Researcher: What part of the target does the binder cover? The target is a DUF5615 domain-containing protein from Bacteroidota, and the binder is a small 66-residue protein.

Modeller: It covers a patch with two halves. One is the exposed edge of a strand near the target's C-terminal end, which carries positive side chains. The other is a neighbouring pair of helices, offering greasy residues with acidic ones among them. All of this, structures and outcomes alike, is computed: each verdict is a prediction model's judgement of the interface, and no experiment has checked any of it.

Researcher: Here are the sequences, numbered along each chain.
Target: MKFIADEGVDGTLVKLLRNAGHDVIYFAETDRSTDDAVILEIANSENRILITRDLDFGELVWRMKMVHTGIILVRAEELSSVTRSKLVAEFIAANQDLLANHFIVIQPGAARIRKMQA
Starting binder: MKELKLRIKDKGISEEELEKIVKSMRPNDEEIVIIRKVGNTTYFLHVVLDENGEIELKSAYRIKSQ

Predicted starting complex, target first:
Amino acid sequence: MKFIADEGVDGTLVKLLRNAGHDVIYFAETDRSTDDAVILEIANSENRILITRDLDFGELVWRMKMVHTGIILVRAEELSSVTRSKLVAEFIAANQDLLANHFIVIQPGAARIRKMQA
Amino acid sequence: MKELKLRIKDKGISEEELEKIVKSMRPNDEEIVIIRKVGNTTYFLHVVLDENGEIELKSAYRIKSQ
């Protein structure tokens, strides 16, 4: 699948997703500005699911319908970077059919799934 | 379908935990994937509320870590 991750996403997660064969743009690796508008433009123009750890950004993008693709909000700050990355990568592997067109909030013991409204 | 409700309880999810999950679900808009790690296996239990407000298991996946 195709993803775009803002600079706050764990590098370990991006590595795990790429090793699983996913196409991931990771903004921490680019010389581009970290402007949120650029991230959203790429998500929409290239049909990439947005991954973020920023609660306010993720909820704003969902509420204002700023992407049409899908959003994964990672809320597992109490976990180590490695444990959190494995959790998210395993969720994606097990639930790929739930990702597109959904707002998903991943927590240590559960993920909450809401359909994005047109 | 009846066995699916029993399978949720068989995964070691307590009635208290199930009740907390049900109370937290938003009607009509929200589904939940319960994530339980047992040893080196992670279970993903996709649940919704049925027409009676009871938890219904839609699907279940497991992944073994190394």
């Amino acid at each position: 699948m195709k993803f775009i991750a803002d600079e706050g996403v764990d590098g370990t997660l991006v590595k795990l997703l790429r090793n699983a064969g996913h196409d991931v743009i990771y903004f921490a690796e680019t010389d581009r500005s970290t402007d949120d508008a650029v991230i959203l433009e790429i998500a929409n123009s290239e049909n990439r699911i947005l991954i973020t750890r920023d609660l306010d950004f993720g909820e704003l993008v969902w509420r204002m319908k700023m992407v049409h693709t899908g959003i994964i909000l990672v809320r597992a700050e109490e976990l180590s970077s490695v444990t959190r990355s494995k959790l998210v990568a395993e969720f994606i592997a097990a639930n790929q059919d739930l990702l597109a067109n959904h707002f998903i909030v991943i927590q240590p013991g559960a993920a909450r799934i809401r359909k994005m409204q047109a | 379908m009846k066995e699916l409700k029993l399978r949720i309880k068989d995964k070691g999810i307590s009635e208290e935990e199930l009740e907390k999950i049900v109370k937290s679900m938003r009607p009509n808009d929200e589904e939940i994937v319960i994530i339980r790690k047992v040893g080196n296996t992670t279970y993903f239990l996709h649940v919704v509320l049925d027409e009676n407000g009871e938890i219904e298991l839609k699907s279940a996946y497991r992944i073994k870590s190394q």
How does this first template sit on that patch?

Modeller: The binder's strand 1 lines up with the target's edge strand, with backbone hydrogen bonds from E31, V33 and I35 to the target's I113, A111 and G109. Beside it, the binder's E30 forms salt bridges with the target's R112 and R114. The binder's F44, Y61 and I63 lie against the target's helices, around E90, F91 and A94.

Researcher: Take I63V first. This is on the binder's strand 3, facing the helices.

Modeller: The variant scores level with the template, so the template stays. I63 rests on the target's E90 and A94, while V63 keeps only the E90 contact. Valine is slightly smaller but just as greasy, which probably explains why so little changes.

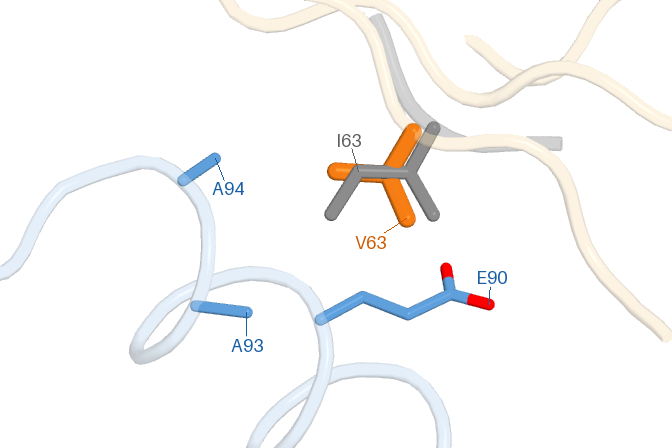
I63V on the binder, with the old side chain in gray, the new one in orange and the target's E90, A93 and A94 in blue. These views use one predicted model apiece and draw its polar contacts as dashes; the text follows the consensus of the predictions, so the two can differ.

Researcher: Next, two edits together: E30I in the loop before strand 1, and Y61R on strand 3.

Modeller: This variant scores below the template and is dropped. E30's salt bridges with the target's R112 and R114 disappear, and I30 only grazes I113. The binder's D29 moves in to pair with both arginines, but V33 loses its contact with I113. At the other site, Y61's contact with A94 gives way to a hydrogen bond from R61 to A94's backbone and a salt bridge with D97. A likely reason for the drop is that isoleucine has no charge to offer two arginines, though the pair doesn't separate the edits.

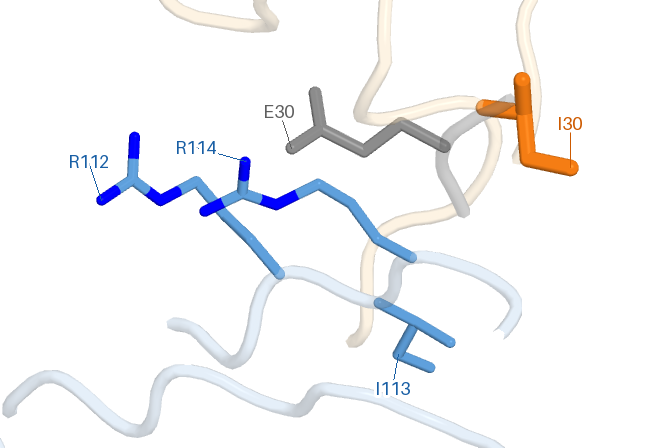
E30I on the binder, near the target's R112, I113 and R114.

Researcher: With the template unchanged, what about S24A at helix 2 together with I32F on strand 1?

Modeller: No real change is predicted, and the template stays. S24 hydrogen-bonds to the target's R112 through both its backbone and its side chain, and A24 leaves only a glancing contact. F32 still lies against R112, as I32 does. Perhaps the larger phenylalanine makes up for the lost hydrogen bonds, but the two edits can't be told apart here.

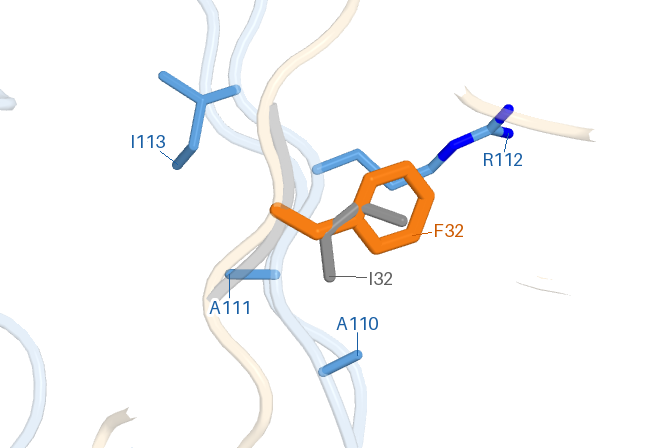
I32F on the binder, with the target's A110, A111, R112 and I113.

Researcher: And D29G with E30I, neighbours in that same loop?

Modeller: Predicted binding diminishes sharply, and the variant is set aside. The model no longer settles on a way of docking the binder, so there are no new contacts to read. In the template, D29 sits at the margin of the target's I113, R114, K115 and Q117, and E30 holds R112 and R114. The variant removes two negative charges facing a positive stretch, which plausibly hurts, but neither edit can be blamed alone.

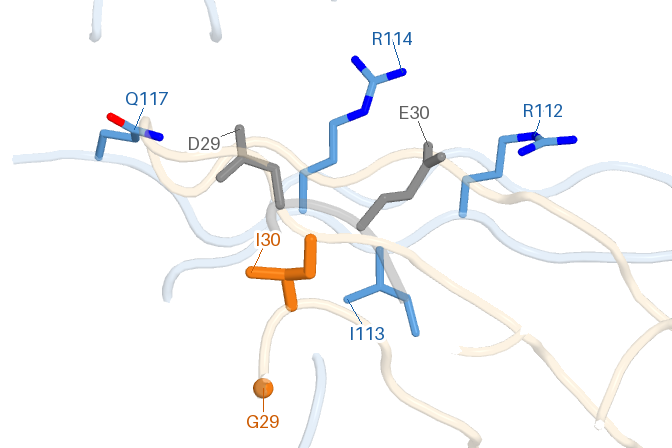
E30I and D29G, laid onto the earlier design's pose, with the target's R112, I113, R114 and Q117.

Researcher: E16K reverses a charge on helix 2. What happens?

Modeller: It comes out even with the template, which carries on as before. Neither E16 nor K16 has a lasting contact with the target. Distance from the interface is the likely reason that even a reversed charge matters little.

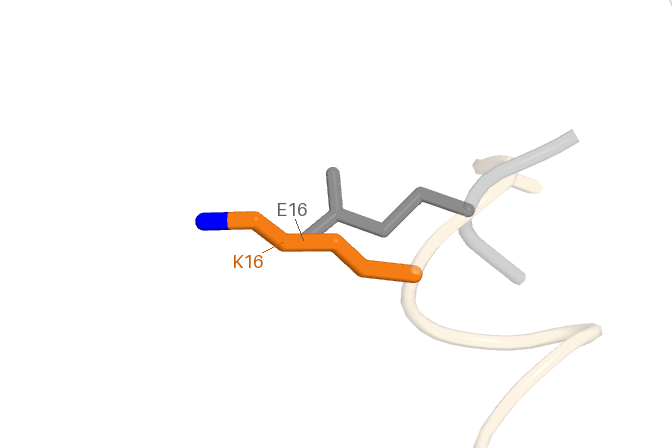
E16K on the binder's helix 2, with no target residue close enough to be drawn.

Researcher: Now K2R on helix 1, along with Y61R on strand 3.

Modeller: The modelled interface improves, and this variant becomes the template. Residue 2 has no lasting contact with the target before or after. At position 61, tyrosine's contact with the target's A94 is replaced by arginine's hydrogen bond to A94's backbone and its salt bridge with D97. The binder's I63 also reaches A93. Pairing a positive side chain with the acidic D97 is a reasonable explanation, but K2R comes along with it, so the credit stays shared.

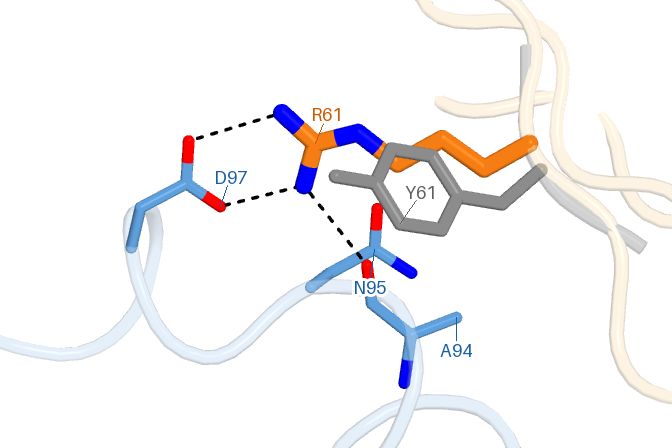
Y61R on the binder, with the target's A94, N95 and D97.

Researcher: On this new template, consider I34V on strand 1 with F44L on strand 2.

Modeller: It scores far below the template and goes no further. The model finds no docking it trusts, so the new contacts can't be described. Before the edits, F44 lies against the target's E90, F91 and A94, while I34 only brushes G109 and A110. Losing the big aromatic ring may be the costlier change, but this variant doesn't isolate it.

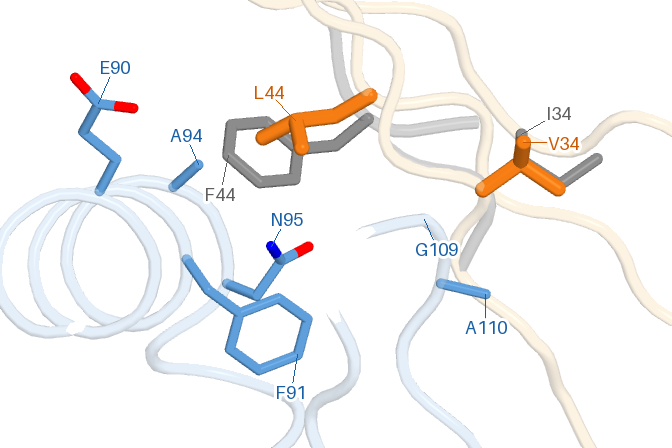
F44L and I34V on the binder, with the target's E90, F91, A94, N95, G109 and A110.

Researcher: K37L, at the far end of strand 1?

Modeller: Predicted binding holds steady, and the template is kept. K37 has only a marginal contact with the target's E90, and L37 has none that lasts. The lysine's charge is opposite to E90's, but it is probably too loosely engaged to count for much.

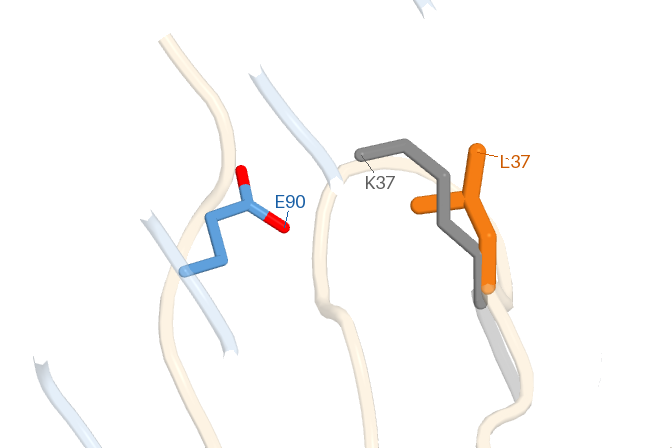
K37L on the binder, near the target's E90.

Researcher: Then E17Y on helix 2 and T42V on strand 2, made together.

Modeller: The pair is predicted to boost binding, and the template now carries both. Y17 gains a light touch on the target's G109 and A110, where E17 has no lasting contact. T42 gives up its hydrogen bond to E90, V42 merely skims that residue, and I63 loses its contact with A93. On paper that is more lost than gained, so the contacts don't explain the result, and neither edit can claim it.

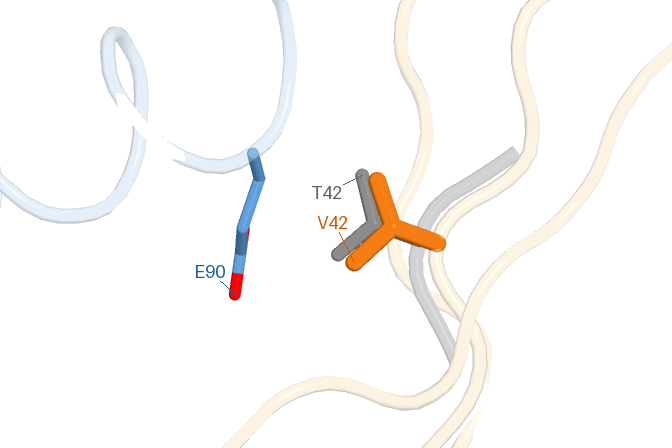
T42V on the binder, near the target's E90.

Researcher: What does V22A do, also on helix 2?

Modeller: This variant scores above the template and replaces it. It is a single edit, so the gain belongs to V22A. Yet neither V22 nor A22 has a lasting contact with the target, and the contacts offer no reason for it.

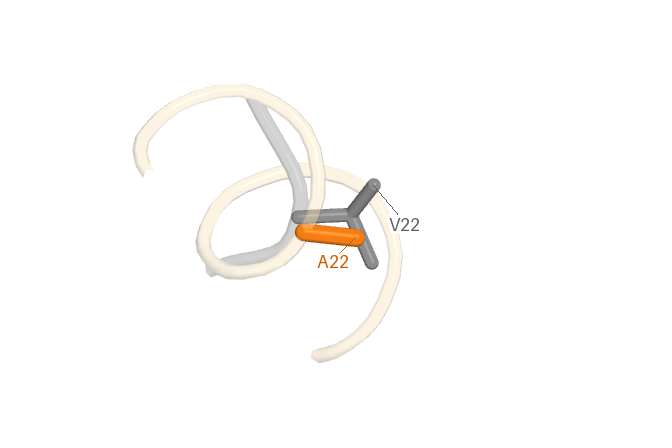
V22A on the binder's helix 2, with no target residue close enough to be drawn.

Researcher: I35L keeps a greasy residue in the middle of strand 1. Does the swap matter?

Modeller: It does: the modelled interface deteriorates, and I35 stays in the template. Both residues keep the backbone hydrogen bond with the target's G109 and the contacts with G109 and A110. I35 also touches L87, whereas L35 touches F91 instead. Leucine is as greasy as isoleucine and the same size, so the difference probably lies in how its shape fits.

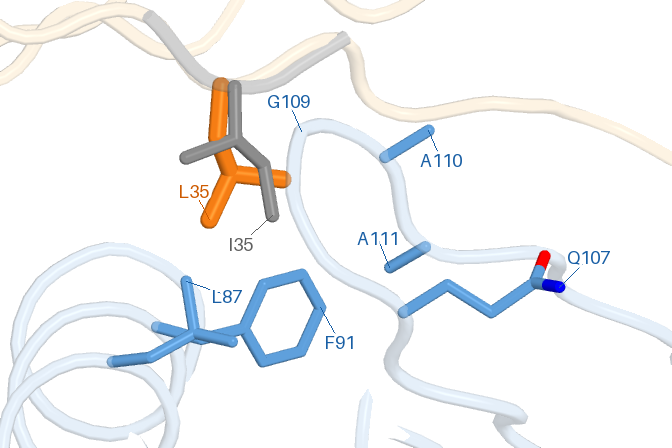
I35L on the binder, with the target's L87, F91, Q107, G109, A110 and A111.

Researcher: R7K on helix 1, with E30I in the loop?

Modeller: Predicted binding falls a long way, and the template is unchanged. Position 7 has no lasting contact with the target in either form. I30 has none either, so E30's salt bridges with the target's R112 and R114 are gone. D29 picks up a salt bridge with R112, but S24 loses its hydrogen bond there, V33 its contact with I113, and R36 its hydrogen bond to G109's backbone. The missing charge at position 30 is the likelier cause, though R7K isn't ruled out.

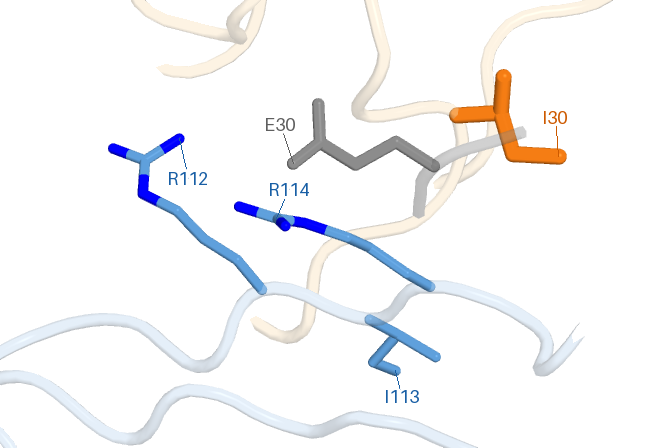
E30I on the binder, with the target's R112, I113 and R114.

Researcher: I8L on helix 1 and R36K on strand 1?

Modeller: The variant lands below the template, which remains in place. Neither I8 nor L8 has a lasting contact with the target. R36 hydrogen-bonds to the backbone of the target's G109, and K36 does not. That lost bond may be the reason, but two edits are in play.

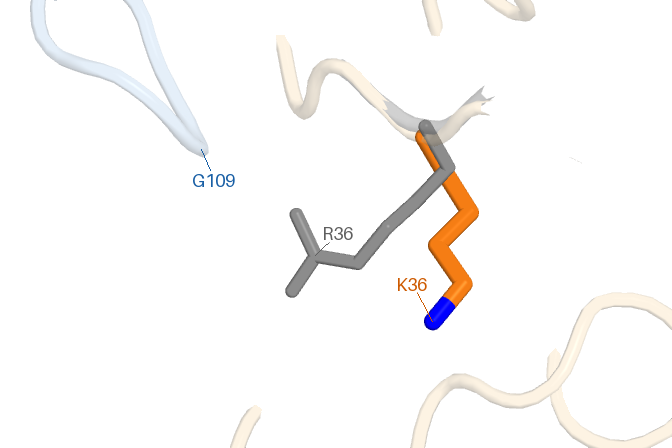
R36K on the binder, near the target's G109.

Researcher: S24E and E30I put a glutamate on helix 2 and take one out of the loop. Can the charge simply move?

Modeller: Not according to the model: this scores far below the template and is discarded. E24 only grazes the target's R112, where S24 has a hydrogen bond. I30 just reaches I113, and the salt bridges with R112 and R114 vanish. V33's contact with I113 and R36's hydrogen bond to G109's backbone go too. A negative charge at position 24 apparently doesn't stand in for the one at position 30.

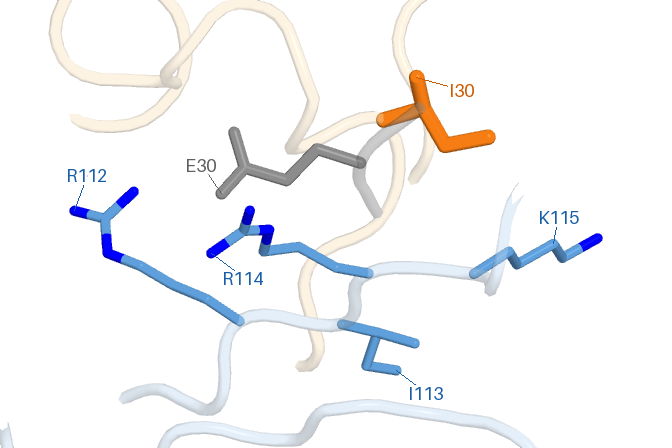
E30I on the binder, with the target's R112, I113, R114 and K115.

Researcher: What about R36K by itself?

Modeller: Predicted binding diminishes, so R36 stays. K36 again lacks the hydrogen bond to the backbone of the target's G109. The binder's Y17 forms one there instead, without restoring the score. Lysine keeps the positive charge, so charge alone is probably not what arginine provides here.

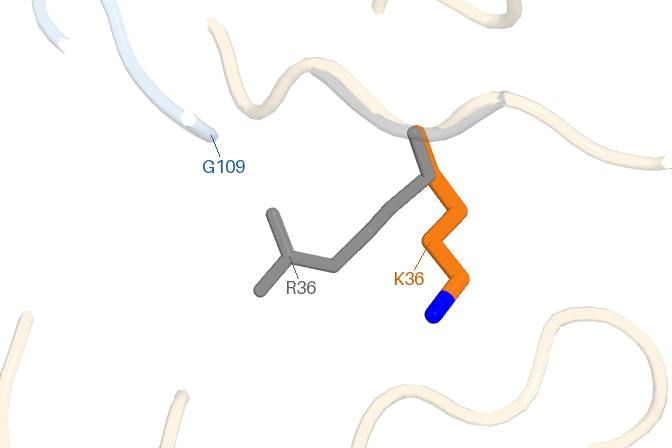
R36K on the binder, near the target's G109.

Researcher: And R62S, on strand 3?

Modeller: The score barely moves, and the template keeps R62. Neither side chain has a lasting contact with the target, which probably accounts for the indifference to losing a charge.

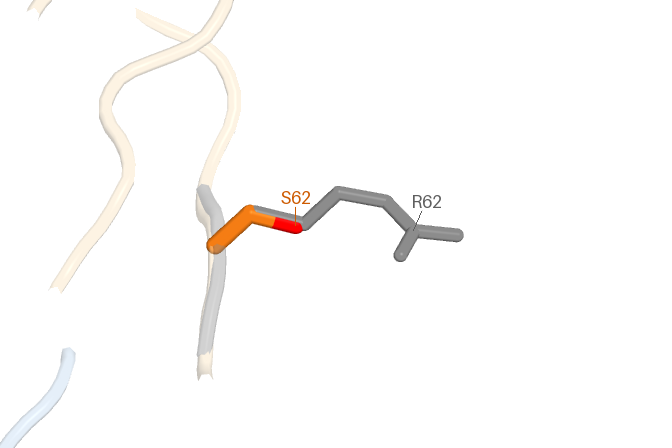
R62S on the binder's strand 3, with no target residue close enough to be drawn.

Researcher: F44H on strand 2, with S65N in the loop near the end of the chain?

Modeller: The modelled interface deteriorates badly, and the template stands. F44 rests on the target's E90, F91 and A94. H44 keeps F91 and gains a hydrogen bond to N95. S65's hydrogen bond to E90 shrinks to a faint contact as N65. Further off, E30 loses its salt bridges with R112 and R114, while N28 gains contacts with W62 and K115. Histidine has a ring, but a smaller and more polar one, which may suit this greasy spot poorly. S65N could share the blame.

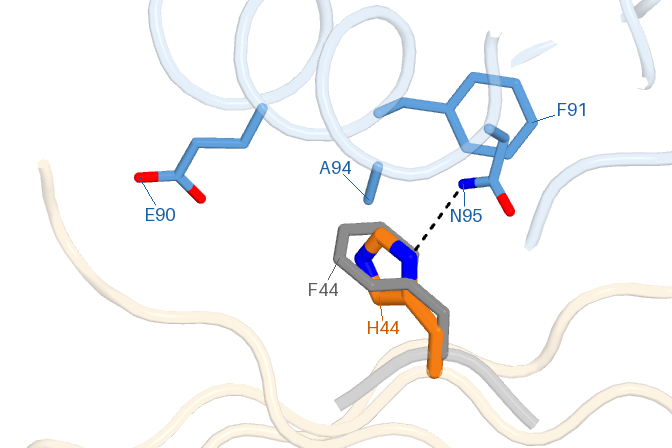
F44H on the binder, with the target's E90, F91, A94 and N95.

Researcher: So which design comes out on top, and how does it compare with the start?

Modeller: It is the template as it now stands, carrying K2R, E17Y, V22A, T42V and Y61R. It scores far above the starting design, and the model is confident of its interface.
Final binder: MRELKLRIKDKGISEEYLEKIAKSMRPNDEEIVIIRKVGNTVYFLHVVLDENGEIELKSARRIKSQ

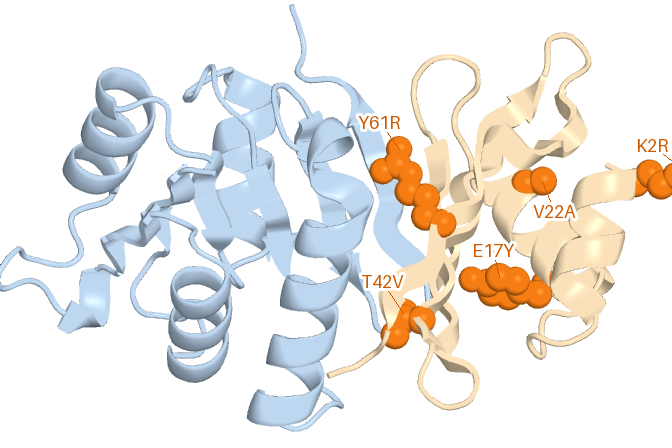
The whole final complex, with the target in pale blue, the binder in pale orange and the side chains that differ from the start as orange spheres.

Researcher: What does this target want from a binder, then?

Modeller: The predictions favor a strand laid along the target's edge strand, with a negative charge at its start. The binder's E30 faces the target's R112 and R114, and all four variants with isoleucine there score lower, three of them by a lot. Each carries a second edit, so the case is strong but not isolated.

Within the strand, I35 is favored over leucine and R36 over lysine, both shown by single edits. At 36, the side chain should reach the backbone of G109; a positive charge isn't enough.

Against the helices, position 44 seems to want a large, greasy aromatic ring. Leucine and histidine both go with steep losses, each alongside another edit. Position 63 accepts isoleucine or valine. Arginine at 61 can pair with the target's D97, and it belongs to one improved variant, but it doesn't rescue the one that also has E30I.

Hydrogen bonds aren't all equal, either. The ones from S24 and T42 are lost in variants that hold level or improve, though always with a second edit present. Away from the target, E16K and R62S change little, yet V22A helps, so a residue without contacts can still matter.

What to avoid, as far as these predictions go, is removing the negative charge beside R112 and R114, shrinking or polarising the ring at 44, and assuming that similar residues are interchangeable at 35 and 36.